Side-chain changes in a minibinder for a DUF1697 protein

The starting design was a three-helix minibinder of 67 residues, modelled with its first helix lying against a DUF1697 domain-containing protein from Bacteroidota.

Target sequence: MNQFVIFLRGVNVGGNATVKMDVLKKSLAENGCRQVITYINSGNIWVTTENDQKTTIKIIKEIIQLKFGITVEMILKTKEELSEIITHDPFDPKETTDPSRKIVMMLSKTIDSVKMDAFKKEAKWNEIYRFAGNLLYVYYPDGAGRSKFTNNFVENKLQVVSTARNWNTLQKMIDLFAPATN

Starting binder sequence: MDDFIDFLEEKFAQGDFNEEARSLAKAILRLLRKARERGGGFSESEREALMYLLFRFIQALRRQASQ

Modelled complex:
Amino acid sequence: MNQFVIFLRGVNVGGNATVKMDVLKKSLAENGCRQVITYINSGNIWVTTENDQKTTIKIIKEIIQLKFGITVEMILKTKEELSEIITHDPFDPKETTDPSRKIVMMLSKTIDSVKMDAFKKEAKWNEIYRFAGNLLYVYYPDGAGRSKFTNNFVENKLQVVSTARNWNTLQKMIDLFAPATN
Amino acid sequence: MDDFIDFLEEKFAQGDFNEEARSLAKAILRLLRKARERGGGFSESEREALMYLLFRFIQALRRQASQ
């Protein structure tokens, strides 16, 4: 059995991409996924399945299109990859003291050094950011509410699919993988 | 309250709010962070302001969804 975390891009926020998480959860269970857990309305999904990554993504896309009539991009991580996001935090903790202001953007692919260098040279940001493989860690010293350093900006500039999650959201997803102990 | 702070910061970083929703969400977040600094309490006037802002925020999200 494989354990995957799926992060849906751009669902259930004021837009037309409404995905009822209870319907999705039931449909996944009917299609060979086990131990399906959803966390909050932003499209965070925990599954255990016999299927590989590619097949799991295909099943989820097909269910969402069938049940909700939309096409949704997503990023899939293994349990180990999710844990590595937290343990391989590239920030100096003295620079990034408020985890509610720390965001991880999970990218569909690793950014080559030419694009990365161009990205860094094009603008000066108050935000602190680090590329690490297919991840972009961002810290918002003044909060993200006034920032133009958004997931949409990153997708457009780098020509990737990206989905952003708050540090504490990722930590809670990791906690959901932990066996219950009494 | 900390969960809602995290949610709002995540949604800001995603860039999904239109200008109206973003403005209301920023006002809500300011109240939440202020209360957290004081140990988590709201005065009666702050509670009333928060409830009003939340009502307006929900209406703003509905208007955004109907665009």
């Amino acid at each position: 059995m494989n354990q995957f975390v799926i992060f849906l891009r751009g669902v259930n926020v004021g837009g037309n991409a409404t995905v009822k998480m209870d319907v999705l959860k039931k449909s996944l269970a009917e299609n060979g996924c086990r131990q399906v857990i959803t966390y909050i309305n932003s499209g965070n999904i925990w599954v255990t399945t016999e299927n590989d990554q590619k097949t799991t993504i295909k099943i989820i896309k097909e269910i969402i299109q069938l049940k909700f009539g939309i096409t949704v991009e997503m990023i899939l991580k293994t349990k180990e990859e999710l844990s590595e996001i937290i343990t391989h935090d590239p920030f100096d903790p003295k620079e990034t003291t408020d985890p509610s202001r720390k965001i991880v953007m999970m990218l569909s692919k690793t950014i080559d050094s030419v694009k990365m260098d161009a990205f860094k040279k094009e603008a000066k940001w108050n935000e602190i950011y680090r590329f690490a493989g297919n991840l972009l860690y961002v810290y918002y010293p003044d909060g993200a509410g006034r920032s133009k350093f958004t997931n949409n900006f990153v997708e457009n500039k780098l020509q990737v699919v990206s989905t952003a999650r708050n540090w504490n959201t990722l930590q809670k997803m990791i906690d959901l993988f932990a066996p219950a102990t009494n | 309250m900390d969960d809602f702070i995290d949610f709002l910061e995540e949604k800001f970083a995603q860039g999904d709010f239109n200008e109206e929703a973003r403005s209301l969400a920023k006002a809500i977040l300011r109240l939440l962070r202020k209360a957290r600094e004081r140990g988590g309490g709201f005065s009666e006037s702050e509670r009333e302001a928060l409830m009003y802002l939340l009502f307006r925020f929900i209406q703003a999200l509905r208007r955004q969804a109907s665009q």

The first helix ran from the target's Ser100 and Asn168 past Asn166 to Asn151. The loop after it touched target Val13, the second helix met the loops bearing Asp98 and Gly145, and the third reached Gly14. All structures and binding effects described here, however plausible, were computed rather than measured.

The predicted verdict on the first variant, F12L with R33Y, was improved binding. Binder Leu12 lay against target Ala144 and Gly145, as phenylalanine had. Tyr33 gave up the arginine's salt bridge to target Asp98 and hydrogen bond to Ser100, but hydrogen-bonded to Arg101. Removing a positive charge beside Arg101 may have helped, although neither change was tested alone. Both were carried forward.

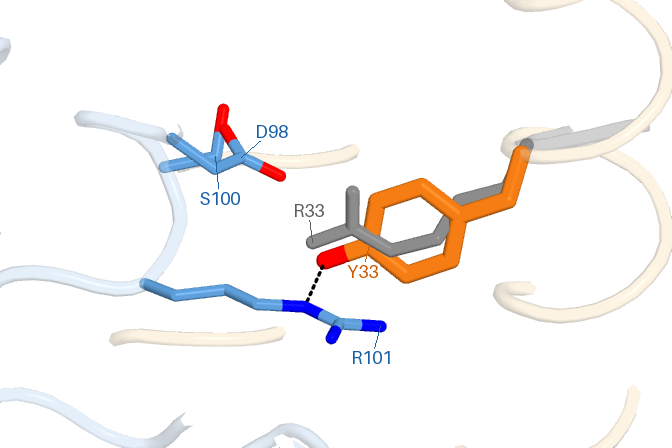
R33Y beside target Asp98, Ser100 and Arg101, with the old side chain gray, the new one orange and target residues blue. These views use one predicted model apiece and draw its polar contacts as dashes; the discussion ignores those that don't recur across predictions.

E10Y with A13L was annotated as strongly affinity-reducing in prediction, and no reliable pose emerged. Binder Glu10 had hydrogen-bonded to target Thr169 and the Asn166 backbone, while Ala13 had fitted against Ile103 and Tyr140. Larger side chains may have crowded either site.

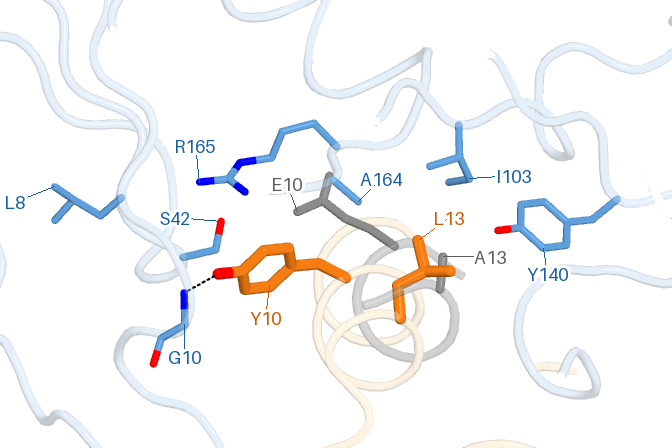
A13L and E10Y among target Ser42, Ile103, Tyr140, Ala164 and Arg165.

Engineered into the best design so far, D6R and Q64A greatly loosened predicted binding and left the pose uncertain. Binder Asp6 had hydrogen-bonded to target Ser100 and Asn168, whereas Gln64 had no stable contact at this stage. Replacing a short acid with a long cation was therefore the likelier cause.

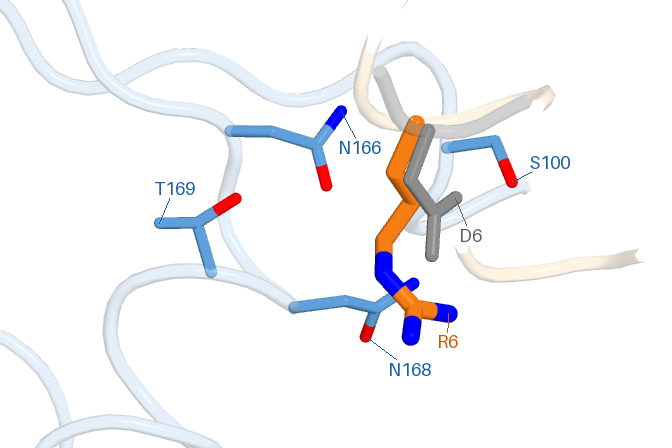
D6R, overlaid on the earlier pose, with target Ser100, Asn166, Asn168 and Thr169.

In silico, D6N, E10A, D16N and S66Y together lowered affinity sharply, again without a dependable pose. They removed the binder's carboxylates at positions 6 and 10, along with that of Asp16, which had paired with target Arg9. Ser66 had made no lasting contact. The lost acids plausibly mattered, but their effects could not be separated.

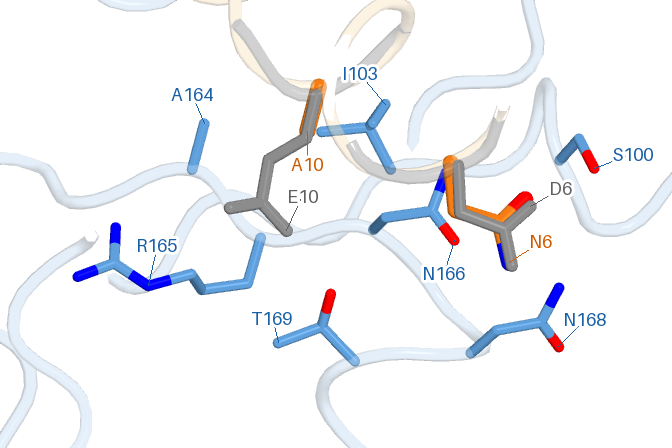
E10A and D6N, overlaid on the earlier pose, near target Ser100, Arg165, Asn166, Asn168 and Thr169.

For F7Q with F17L, the computed verdict was improved binding. Binder Phe7 had only grazed target Ile40, Asn41 and Ser42, whereas Gln7 settled against Ile40. Leu17 touched Val13 less than phenylalanine had. Binder Glu10 also regained a hydrogen bond to target Ser42 that was present at the start, perhaps because its new neighbour was slimmer and polar. Both changes were retained.

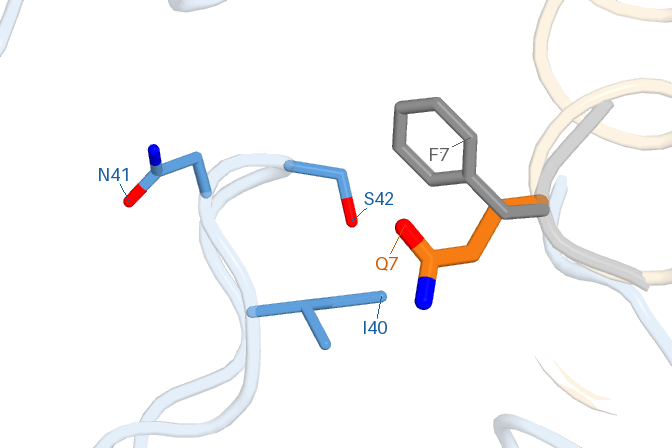
F7Q beside target Ile40, Asn41 and Ser42.

The prediction classed L12R with A65S as strongly affinity-reducing. Binder Arg12 still rested on target Ala144 and Gly145, and Ser65 touched Gly15. However, binder Arg22 lost its hydrogen bond to the Gly145 backbone, and Asp16 its salt bridge to target Arg9. A second positive charge near Arg22 may have disturbed that region.

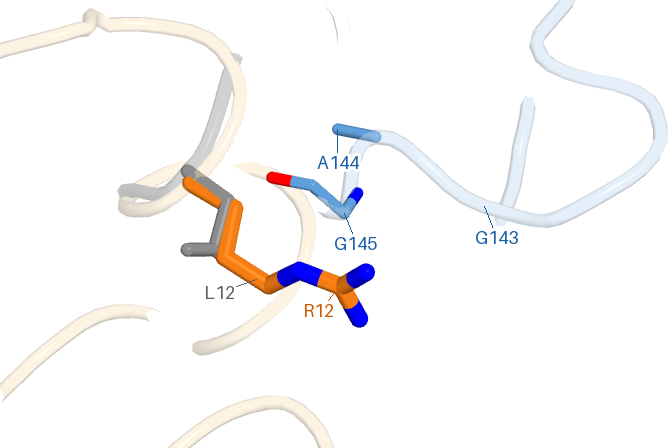
L12R beside target Gly143, Ala144 and Gly145.

Introducing E9F and Q14D loosened modelled binding considerably. Binder Phe9 spread across target Ile103, Tyr140 and nearby loop residues, but lacked the glutamate's salt bridge to Arg101 and hydrogen bond to the Ala144 backbone. The shorter Asp14 lost the glutamine's bond to the Ala164 backbone. Broader packing apparently did not compensate for these polar losses.

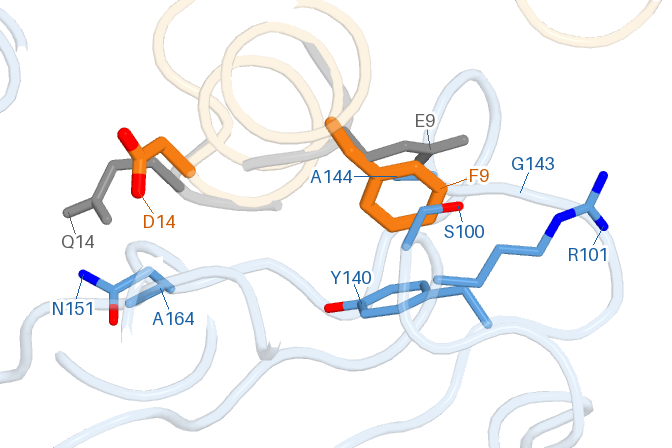
E9F and Q14D among target Arg101, Tyr140, Ala144, Asn151 and Ala164.

In silico, K11V with R56A left affinity about the same. Binder Val11 leaned on target Val13, which lysine had only brushed, and neither residue at position 56 held a contact. The pair was not adopted.

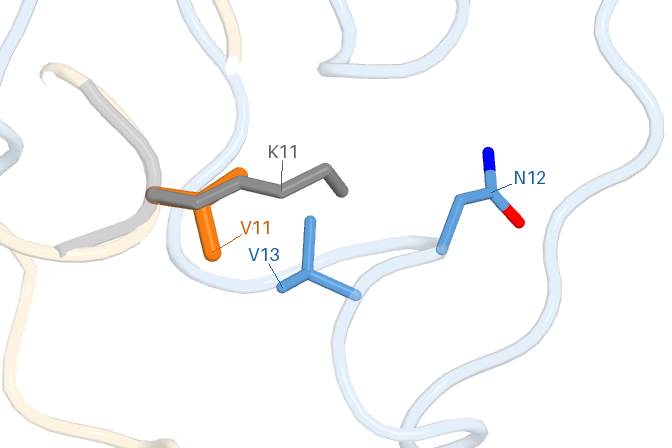
K11V beside target Asn12 and Val13.

The predicted verdict on D6Q with R22G was much reduced binding. Binder Gln6 kept a hydrogen bond to target Asn168 and added one to Tyr39, but left Ser100. Gly22 could not replace the arginine's bond to the Gly145 backbone, and glycine also tends to destabilize helices. Either change could have been responsible.

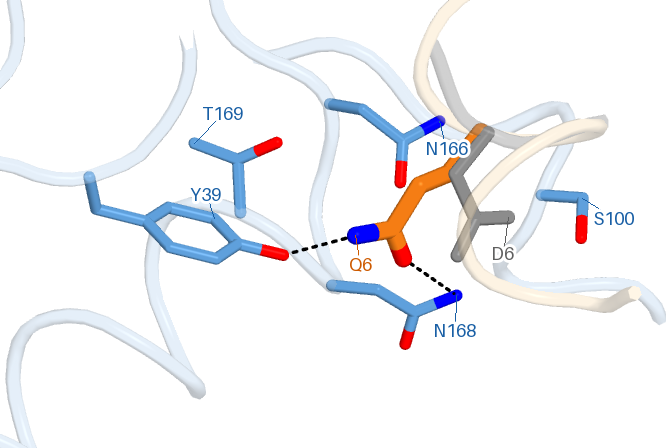
D6Q among target Tyr39, Ser100, Asn166, Asn168 and Thr169.

Y33Q with R36K was annotated as affinity-reducing in the model. Binder Gln33 scarcely reached target Arg101, on which tyrosine had both packed and hydrogen-bonded. Lys36 retained the charge of arginine but not its salt bridge to Asp98 or its bond to Ser100, suggesting that the reach and shape of the guanidinium group mattered.

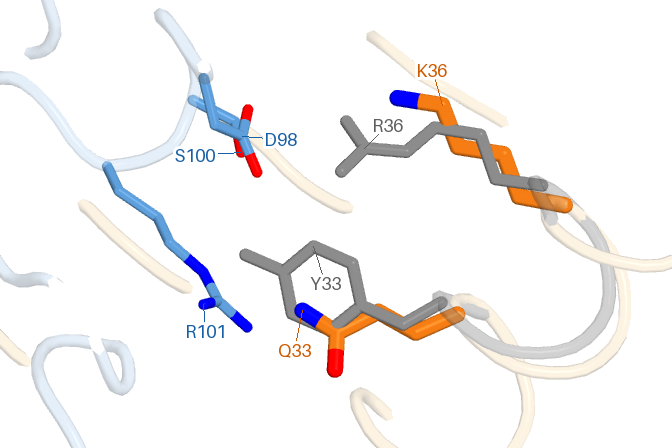
Y33Q and R36K facing target Asp98, Ser100 and Arg101.

Built into the best design so far, I5K, L12Y, R22M and L61K greatly weakened predicted binding, and the binder found no convincing placement. Beside target Gly145, the changes enlarged Leu12 and removed the hydrogen-bond donor of Arg22. They also put charges where Ile5 had skimmed target Ser100 and Leu61 had covered Gly14. No single cause could be assigned.

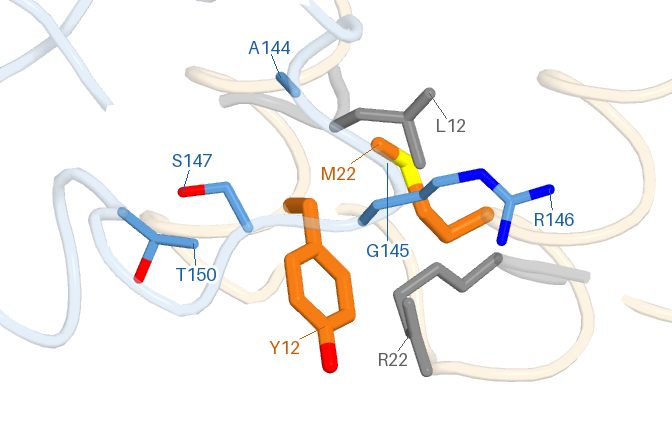
L12Y and R22M, overlaid on the earlier pose, near target Ala144, Gly145 and Arg146.

In silico, E10D with L17I lowered affinity substantially. Binder Asp10 still hydrogen-bonded to target Ser42, Asn166 and Thr169, and Ile17 touched Val13 as lightly as leucine had. Yet binder Asp6 lost hold of target Ser100 and Asn166, while Asp3 met Tyr39 and Ile40. The shorter acid may have preserved its bonds by pulling the first helix out of position.

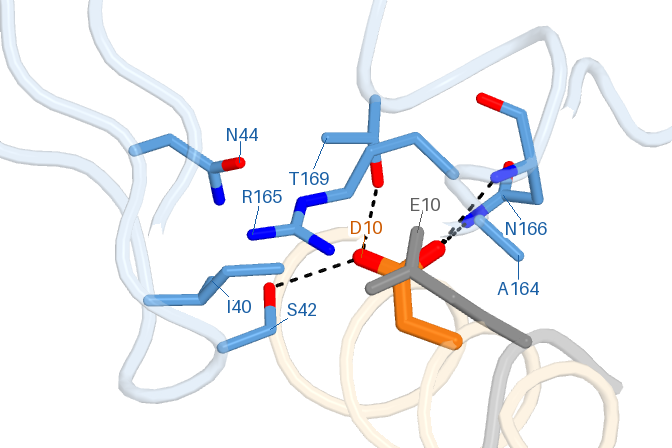
E10D among target Ser42, Arg165, Asn166 and Thr169.

The computed verdict on D16L, K26V, R30D and M51R was improved binding. Binder Leu16 exchanged the aspartate's salt bridge to target Arg9 and hydrogen bond to Asn152 for packing against Val13 and Asn152. Val26 touched target Arg146 as well as Gly145, and Asp30 formed a salt bridge with Arg146, where Arg30 had placed a like charge. Position 51 stayed off the interface. Better charge matching and nonpolar packing were both plausible contributors, and all four changes were carried forward.

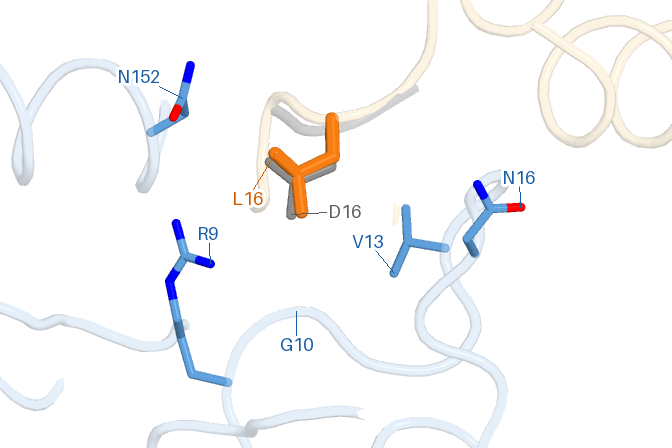
D16L among target Arg9, Val13 and Asn152.

E9L with Q64N was predicted to be strongly affinity-reducing. Binder Leu9 touched target Asn166 instead of hydrogen-bonding to the Ala144 backbone, and Asp6 again slipped from Ser100. Gln64 had by now bonded to the target's Gly14 backbone, which the shorter Asn64 hardly reached. As with phenylalanine, a nonpolar residue at position 9 seemed a poor substitute for glutamate.

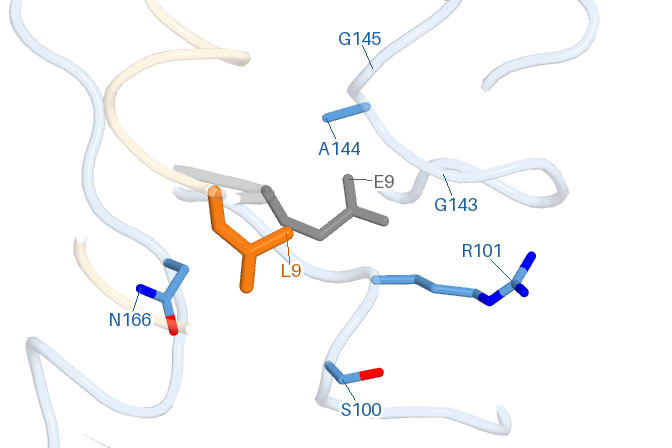
E9L near target Ser100, Arg101, Ala144 and Asn166.

Added to the best design so far, E10N and L16I loosened predicted binding. Binder Asn10 kept the bond to the target's Asn166 backbone but lost those to Ser42 and Thr169. The branched Ile16 contacted Val13 but no longer Asn152. Both replacements thus appeared to fit their sites less completely.

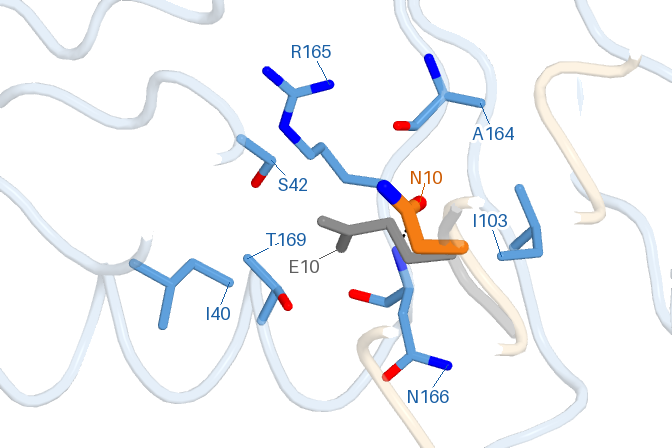
E10N among target Ser42, Arg165, Asn166 and Thr169.

The best design overall combined F12L, R33Y, F7Q, F17L, D16L, K26V, R30D and M51R. It had a confidently modelled interface and was predicted to bind far better than the starting design.

Final binder sequence: MDDFIDQLEEKLAQGLLNEEARSLAVAILDLLYKARERGGGFSESEREALRYLLFRFIQALRRQASQ

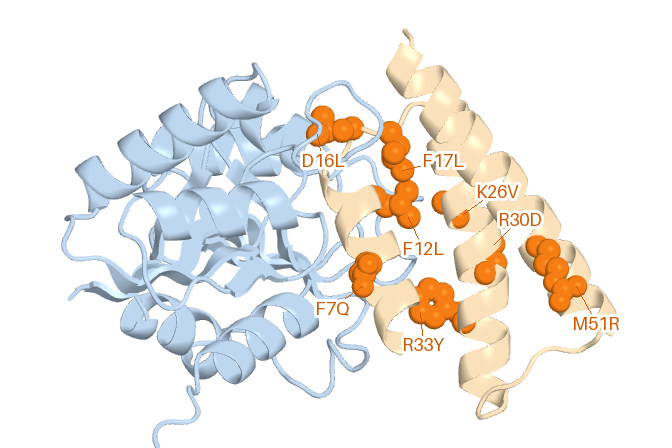
The final complex, with the target pale blue, the binder pale orange and side chains that differ from the start as orange spheres.

The predictions favored a first helix anchored by polar side chains of the appropriate length: Asp6 for target Ser100 and Asn168, Glu9 for the Ala144 backbone, Glu10 for Ser42, Asn166 and Thr169, and Gln14 for the Ala164 backbone. Every variant that replaced one of these fared worse, though always with other changes present. Around them, the preferred binder residues were glutamine at 7 against target Ile40, a small alanine at 13 against Ile103, leucine at 12 against Ala144 and Gly145, and leucines at 16 and 17 against Val13.

On the second helix, the predictions favored Arg22 for the target's Gly145 backbone, Val26 and Asp30 beside Arg146, Tyr33 against Arg101, and Arg36 opposite Asp98, with Gln64 reaching Gly14 from the third helix. They argued against positive charges facing the target's arginines, arginine or tyrosine at position 12, nonpolar replacements for the anchoring acids, and even conservative substitutions that altered the reach of a hydrogen-bonding side chain.